Student: The target is an NlpE-like protein from Algoriphagus: MKNSLLIAVIAVIFFSCEKIDEPEILGTYTYIPEGCDPEANPEFGCASTLTLSPDGVADILPSGDIIFRTTFKIRGEKIIVAKADEVIDQFVFRYIDNSTLKNERDGGLWVK

The starting binder is a nanobody, numbered sequentially along its chain: EVQLVESGGGLVQAGGSLRLSCVASGITFGGNFAAWYRQPPGNERDWVATIFGDTTKYADSVKGRFTVSRDNAKNTLYLQMNSLEPEDTATYYCWDQFTGIWGQGTLVTVSS

The two are predicted to dock like this:
């Protein structure tokens, strides 16, 4: 009779219930506020954009045509875009899904 | 630092007129995208009117009765409201796209 030692390896599946998976939220989000017609004034854009890139890089266009490079970090259900300029305070977005962020200050939906 | 302050609200009879003002400090309106919103009692905040550059846009419910304008010398946004109806009763808010900042609001009550 051969004595076989069976080592049962219990695979403990750790489910991370993190709502935000960073690779999934990367990309460019656009916000077009009500009354914005981007073609009505080509010298002054009314669409906002946020581009989230690897390594916590964020590029934000609040309005017009000047993009500000800053950083982002994830805290719980929030994506915090650091202050980029003296008059451009931090942006705090609430994660809705991997394609949609809600700006907490104005309620705007920024969509990929 | 950045503030928007609305004023000019009050009690007015149906058919009357009011002019709302929004004075900015800490930023310059210039040609930036700015808007008026309103929140009727117990309801969500609704878009009213937008100005950016020389372009103006209006919600259908106020078109022809309301006029948005800007005085850059005073760093002030205006909403001229004519032919007021009881349904126009709301707290009116000014919004600046560049900063995402709201004012504190000014109450307009239209009585029949």
């Amino acid at each position: 009779m051969k004595n076989s030692l069976l080592i049962a390896v219990i695979a403990v599946i750790f489910f991370s219930c993190e709502k935000i998976d960073e690779p999934e939220i990367l990309g460019t989000y656009t916000y077009i506020p009500e009354g914005c017609d981007p073609e009505a004034n080509p010298e002054f854009g009314c669409a906002s954009t946020l581009t989230l890139s690897p390594d916590g890089v964020a590029d934000i266009l609040p309005s017009g045509d000047i993009i500000f490079r800053t950083t982002f970090k994830i805290r719980g259900e929030k994506i915090i875009v650091a202050k980029a300029d003296e008059v451009i305070d931090q942006f705090v977005f609430r994660y809705i899904d991997n394609s949609t962020l809600k700006n907490e200050r104005d309620g705007g939906l920024w969509v990929k | 630092e950045v503030q928007l302050v609305e004023s000019g609200g009050g009690l007015v009879q149906a058919g009357g007129s009011l002019r709302l003002s929004c004075v900015a400090s800490g930023i310059t309106f210039g040609g930036n995208f700015a808007a008026w919103y309103r929140q009727p009692p117990g309801n969500e905040r609704d878009w009213v009117a937008t100005i950016f550059g020389d372009t103006t846009k209006y919600a259908d419910s106020v078109k022809g009765r309301f006029t948005v304008s800007r005085d850059n010398a005073k760093n002030t946004l205006y909403l001229q409201m004519n032919s007021l109806e009881p349904e126009d009763t709301a707290t009116y808010y000014c919004w600046d796209q560049f900063t995402g900042i709201w004012g504190q609001g000014t109450l307009v009550t239209v009585s029949s």

Tutor: Every structure and effect here is computed, by comparing predicted interfaces, and nothing is measured.

Student: The nanobody's Phe33, in CDR1, rests against target Pro33, Gly35, Cys36 and Cys46, and its Phe98, in CDR3, against target Phe68 and Ile88. How would a mutant with F33Q and F98W compare in affinity?

Tutor: Predicted affinity is comparable, so the parent sequence stays. Gln33 only grazes the target, while Trp98 keeps the old partners and adds target Pro62. Hydrogen bonds shift too: binder Asn32 and Gln97 gain them, and Trp47 loses one. Gains and losses may cancel.

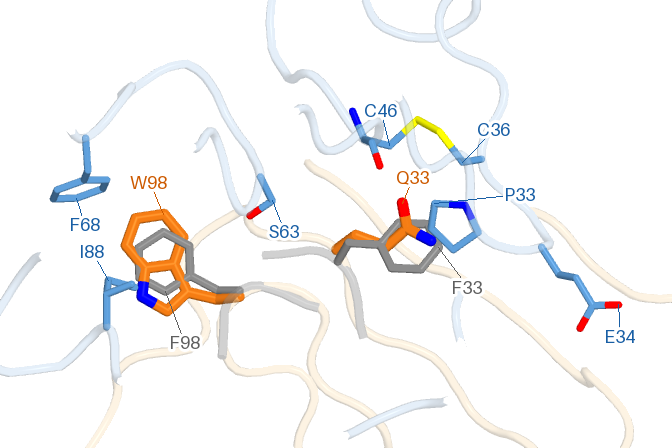
F33Q and F98W near target Pro33, Cys46, Phe68 and Ile88, with old side chains gray, new ones orange and target residues blue. Here and below, any dashes link polar atoms that lie close in one sampled model; some don't hold up in repeat predictions, and the text doesn't count them.

Student: Binder Trp95, in CDR3, lies against target Pro33 and Asp106. Does W95S, together with F33R at that CDR1 ring, damage the interface?

Tutor: Yes, predicted binding suffers greatly, and no reliable pose emerges. Losing both aromatic rings around target Pro33 plausibly strips away nonpolar packing, though I can't divide the blame.

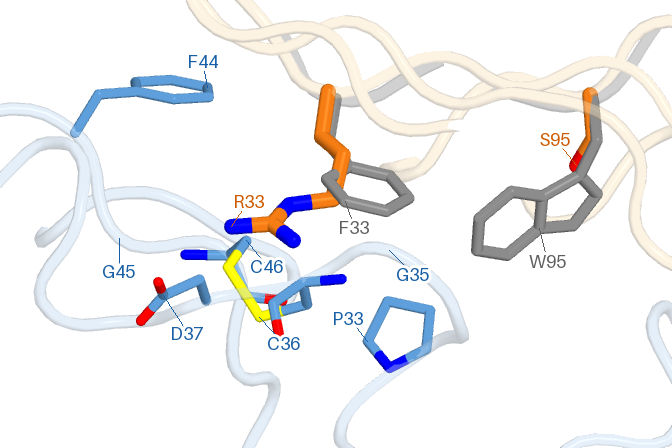
F33R and W95S laid onto the parent's pose, near target Pro33, Cys36 and Cys46.

Student: Binder Asn32, in CDR1, brushes target Phe44. Gln97, in CDR3, contacts target Cys46 and Ser63, hydrogen-bonding to Ser48 and the Cys46 backbone. Would N32Y with Q97L be preferred over the parent sequence?

Tutor: No, the parent is predicted to bind far better, and the mutant has no dependable placement. Leucine cannot make the glutamine's side-chain hydrogen bonds, which is a likely cost, but the bulky tyrosine could also contribute.

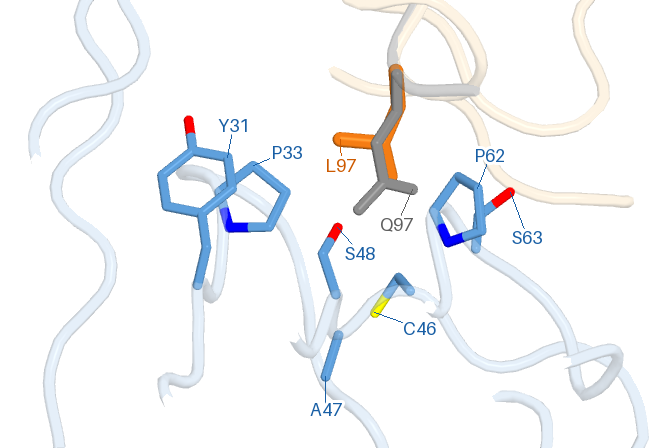
Q97L laid onto the parent's pose, near target Cys46, Ser48 and Ser63.

Student: Binder Gly53, in CDR2, just reaches target Asn41. Does G53P, paired with N32D at the position beside target Phe44, impair binding?

Tutor: Yes, severely in the prediction, which finds no convincing pose. Such faint original contacts don't explain that. Proline might distort CDR2, or the added negative charge might suit this acidic target poorly.

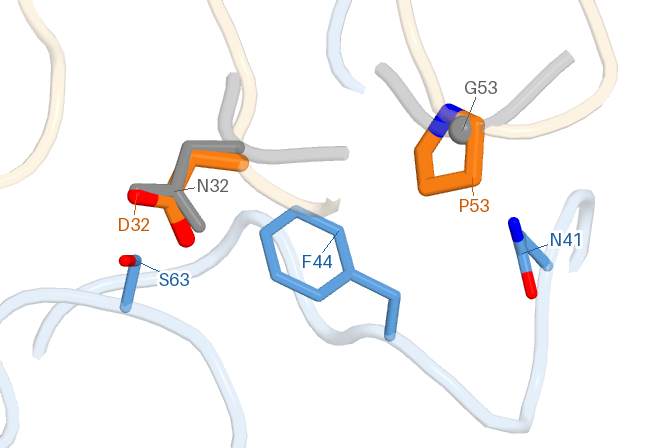
N32D and G53P laid onto the parent's pose, near target Asn41, Phe44 and Ser63.

Student: Does F33Y alone leave binding intact? It adds just a hydroxyl to the binder ring lying on target Pro33, Gly35 and the cysteines.

Tutor: No, predicted binding is weaker, and the pose becomes uncertain. The hydroxyl may be hard to accommodate among this parent's side chains, but there are no trustworthy contacts to confirm that.

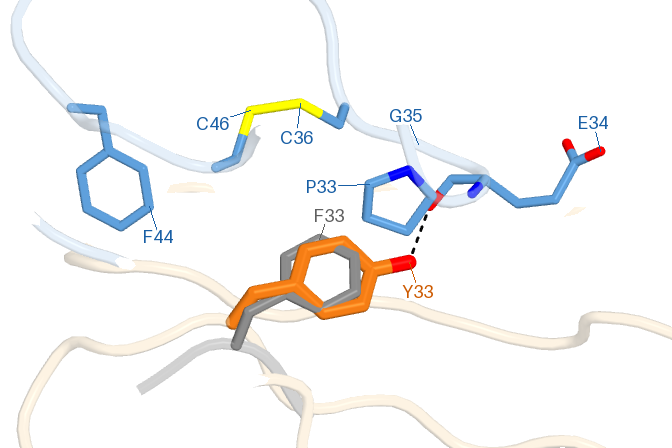
F33Y near target Pro33, Glu34, Cys36 and Cys46.

Student: In CDR1, binder Ile27 leans on target Val87, and Gly31 skims target Phe44. In what direction, if any, would I27K with G31N move binding?

Tutor: Predicted binding stays put. Neither new residue holds a steady target contact, and binder Trp47 loses its hydrogen bond to the target's Glu34 backbone. That bond and the Ile27 contact both seem dispensable.

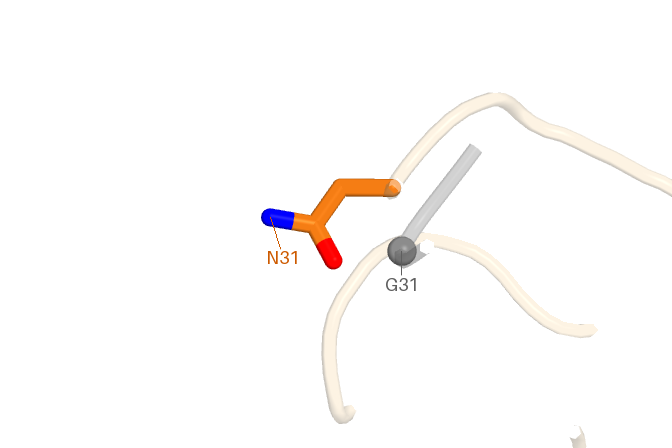
G31N, with no target residue close enough to be drawn.

Student: Imagine changing the binder's two lightly touching glycines, by target Phe44 and Asn41, with G31L and G53V. How would affinity compare?

Tutor: It is expected to be roughly unchanged. Leu31 only brushes target Phe44, Val53 settles against it, and binder Phe52 adds target Gly45, while the Trp47 hydrogen bond goes. The extra nonpolar contact brings no net gain, so the parent sequence stands.

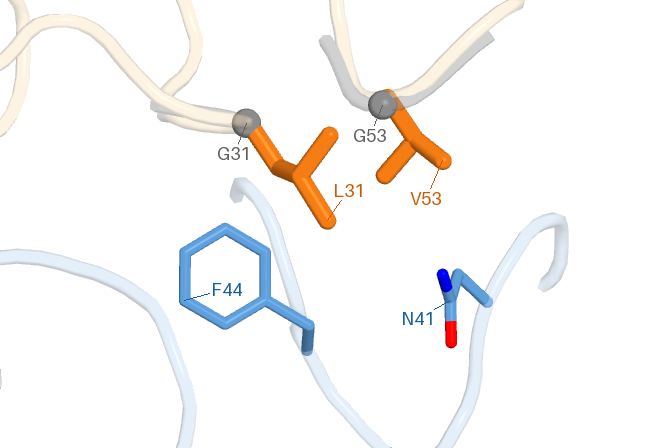
G31L and G53V near target Asn41 and Phe44.

Student: Binder Gly31 and Asn32 both make only glancing contact with target Phe44. Can you tell me whether G31N with N32R damages the interface?

Tutor: No, it likely benefits binding, and this mutant becomes the parent sequence. Asn31 now lies against target Phe44, while Arg32 grazes target Ser63. Closer packing or a positive charge near an acidic target may help. Since G31N gave no gain alongside I27K, I can't credit it alone.

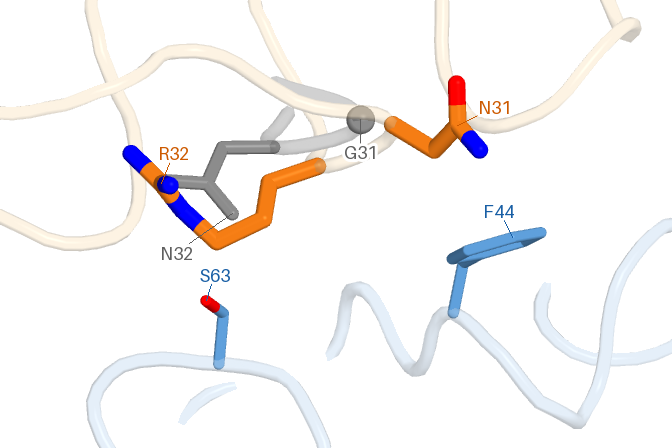
G31N and N32R near target Phe44 and Ser63.

Student: Binder Asp54, in CDR2, hardly touches target Asn41. Would the D54Y mutant be preferred?

Tutor: No, the parent sequence is predicted to bind better. Tyr54 makes the same marginal contact, so the ring finds nothing new to cover. The contacts don't account for the loss.

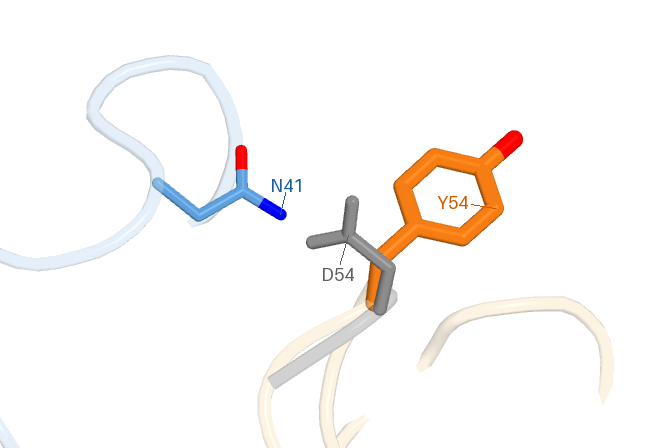
D54Y near target Asn41.

Student: Binder Phe52, in CDR2, now lies against target Asp37, Asn41 and Cys46, and Phe33 still covers target Pro33, Gly35 and both cysteines. Does F33Y with F52T impair binding?

Tutor: No, it improves predicted binding, and both mutations are carried forward. Tyr33 keeps target Pro33, Cys36 and Cys46 and hydrogen-bonds to the Glu34 backbone. Thr52 retains only target Asn41. Both old rings touched Cys46, so shrinking one may make room for the tyrosine that fared poorly alone. However, this parent also carries G31N and N32R, which could matter.

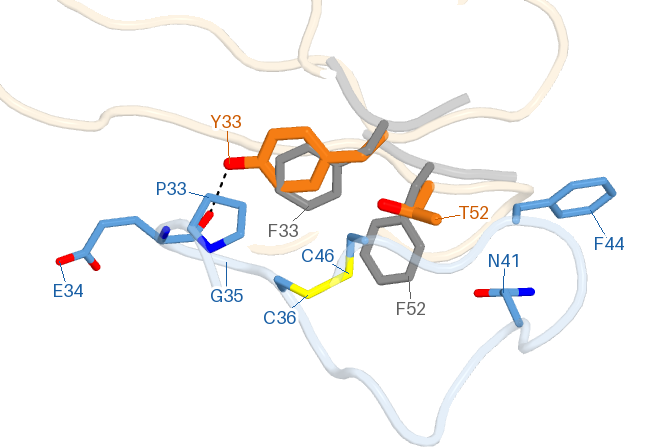
F33Y and F52T near target Pro33, Glu34, Cys36, Asn41 and Cys46.

Student: Binder Gly100, in CDR3, makes slight contact with target Arg105. Does G100W leave binding intact?

Tutor: Yes, and the predicted improvement is large, making this the new parent sequence. Trp100 nestles against target Tyr31, Ser48, Pro62, Phe91, Arg105 and Trp110. It hydrogen-bonds to target Asp106 and, through its backbone, to Arg105. The indole appears to fill an aromatic pocket that glycine left empty, and as a lone mutation it earns the credit.

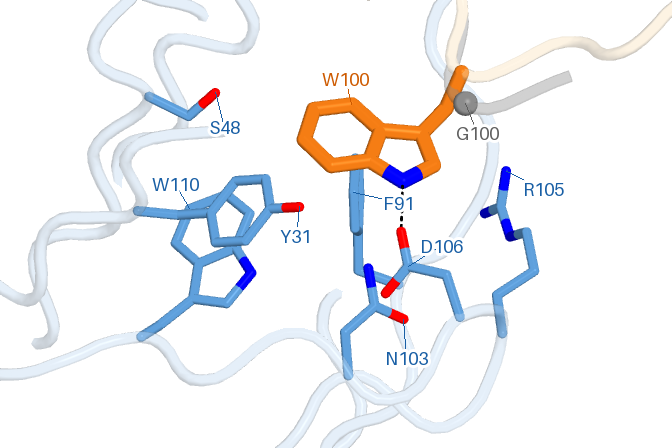
G100W near target Tyr31, Ser48, Phe91, Arg105, Asp106 and Trp110.

Student: Binder Thr55, in CDR2, hydrogen-bonds to target Asn41. Which way, if any, would T55I move binding?

Tutor: Neither way in the prediction, so threonine stays. Ile55 rests on target Ala40 and Asn41, and the backbone of binder Thr52 picks up a hydrogen bond to Asn41, perhaps compensating for the lost one. Binder Trp100 also stops packing against target Arg105, without evident cost.

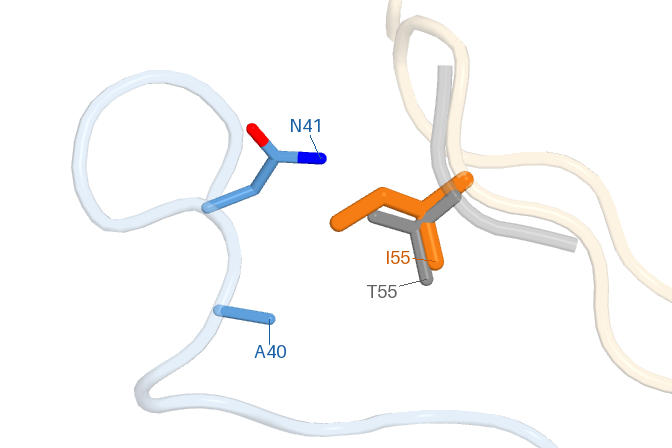
T55I near target Ala40 and Asn41.

Student: Binder Phe98 still sits on target Phe68 and Ile88. How would a version differing only by F98L compare?

Tutor: Its predicted affinity is similar, and it isn't kept. Leu98 holds target Ile88 and trades Phe68 for Pro62, while binder Gln97 gains a hydrogen bond to target Ser63. Together with the earlier tryptophan, this suggests a patch that accepts various hydrophobic shapes.

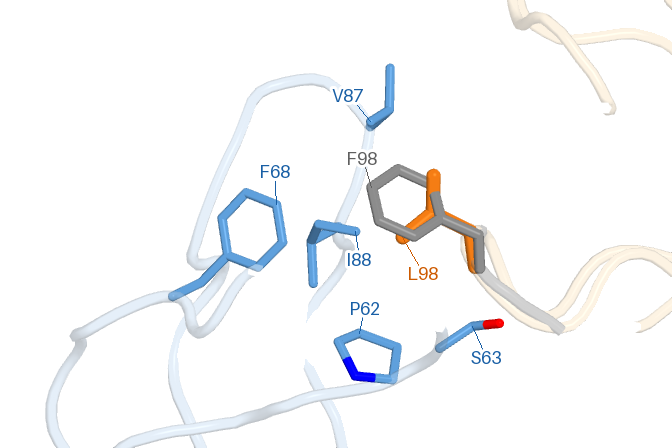
F98L near target Pro62, Phe68 and Ile88.

Student: Binder Tyr33 has its ring on target Pro33 and the cysteines, plus the hydrogen bond to the Glu34 backbone. Does Y33H damage the interface?

Tutor: No, binding likely holds, though the parent sequence keeps tyrosine. His33 preserves the ring contacts without that hydrogen bond. I infer that packing matters more here, and that the bond may not explain the gain from F33Y with F52T.

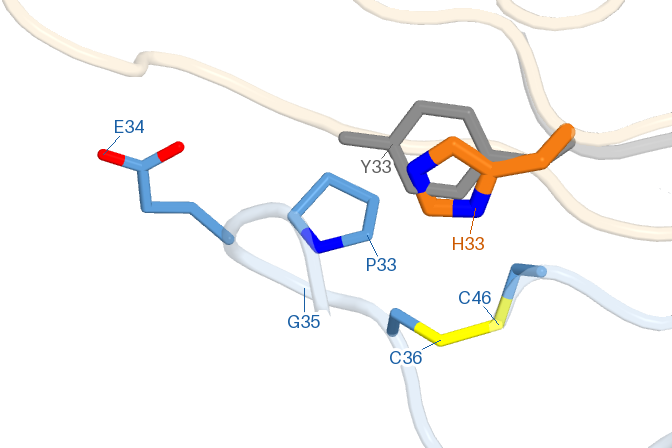
Y33H near target Pro33, Glu34, Cys36 and Cys46.

Student: In CDR2, binder Thr50 touches target Gly35 and hydrogen-bonds to the Glu34 backbone, while Thr52 contacts target Asn41. Would T50I with T52D be preferred?

Tutor: No, the parent's predicted binding is far better. Ile50 lacks the hydroxyl and only grazes the target loop. Asp52 hydrogen-bonds to target Asn41, but binder Thr55 stops doing so, and binder Lys57 gains a bond to the target's Gly35 backbone. Losing Thr50's grip may be costly, as may placing a carboxylate near an acidic loop; the pair doesn't separate them.

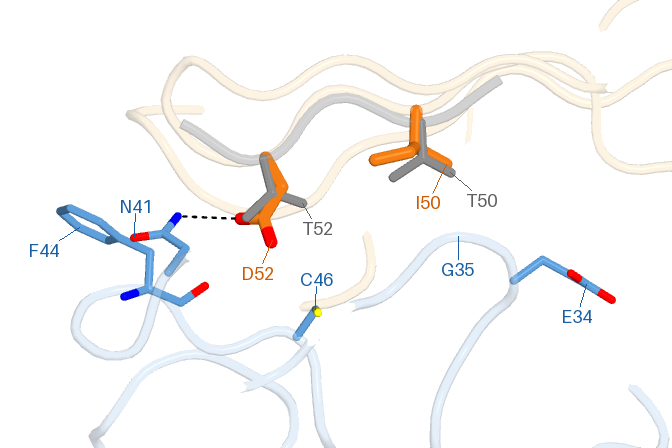
T50I and T52D near target Glu34, Gly35 and Asn41.

Student: Binder Thr99, in CDR3, lightly touches target Val87 and Arg105, and Thr55 has its hydrogen bond to target Asn41. Does T55R with T99V impair binding?

Tutor: Yes, predicted binding drops sharply. Arg55 forms a salt bridge with target Asp37 and Val99 lies against target Val87, but binder Thr52 loses contact with Asn41. Since T55I was tolerated, giving up Thr55's hydrogen bond seems an insufficient explanation. Arginine may pull CDR2 away from Asn41, or valine may disturb CDR3 beside Trp100.

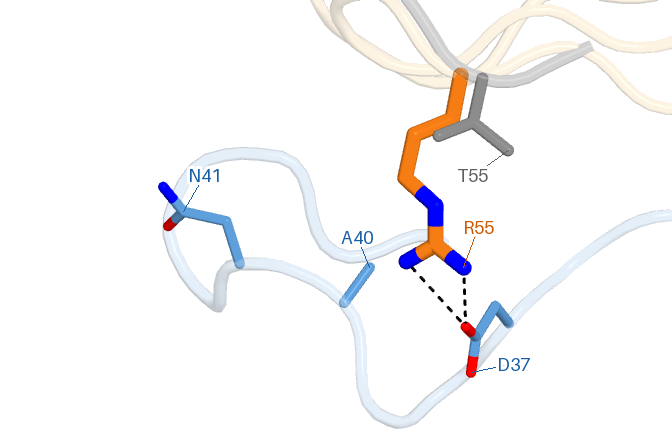
T55R near target Asp37, Ala40 and Asn41.

Student: Which design comes out best overall?

Tutor: The one carrying G31N, N32R, F33Y, F52T and G100W. It is predicted to bind far better than the start, with a confidently modelled interface.

Its sequence is: EVQLVESGGGLVQAGGSLRLSCVASGITFGNRYAAWYRQPPGNERDWVATITGDTTKYADSVKGRFTVSRDNAKNTLYLQMNSLEPEDTATYYCWDQFTWIWGQGTLVTVSS

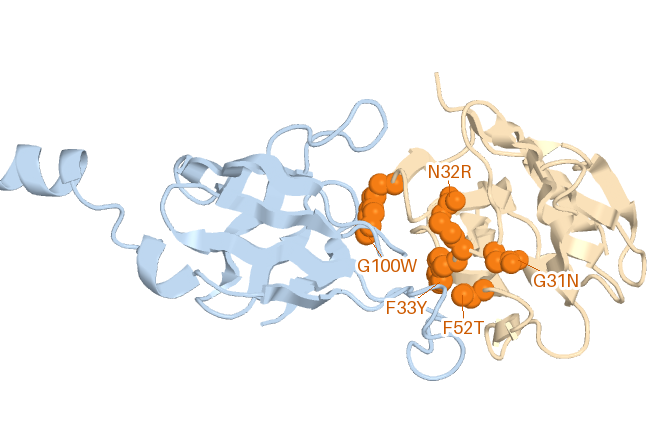
The final complex, with the target pale blue, the binder pale orange and side chains that differ from the start as orange spheres.

Student: What does this target want from a binder?

Tutor: Above all, the predictions favor tryptophan at binder position 100, filling the pocket around target Tyr31, Phe91 and Trp110. Nearby in CDR3, they favor a hydrophobic residue at 98 against target Ile88, and keeping Gln97 for hydrogen bonds to target Ser48 and the neighboring backbone.

Along the target loops from Pro33 to Cys46, they favor tyrosine or histidine at binder position 33 with the small Thr52 beside it, Trp95 against target Pro33, and Thr50 bonded to the target's Glu34 backbone. Binder Asn31 with Arg32 also helps, and position 55 can hold target Asn41 with threonine or isoleucine.

They disfavor tyrosine at binder position 54, and at 33 in the otherwise unchanged starting design. They also warn against replacing both rings at 33 and 95, swapping Gln97 or Thr50 for a nonpolar residue, introducing aspartate at 32 or 52 or proline at 53, and combining Arg55 with Val99. Those warnings come from paired mutations, so individual blame remains uncertain.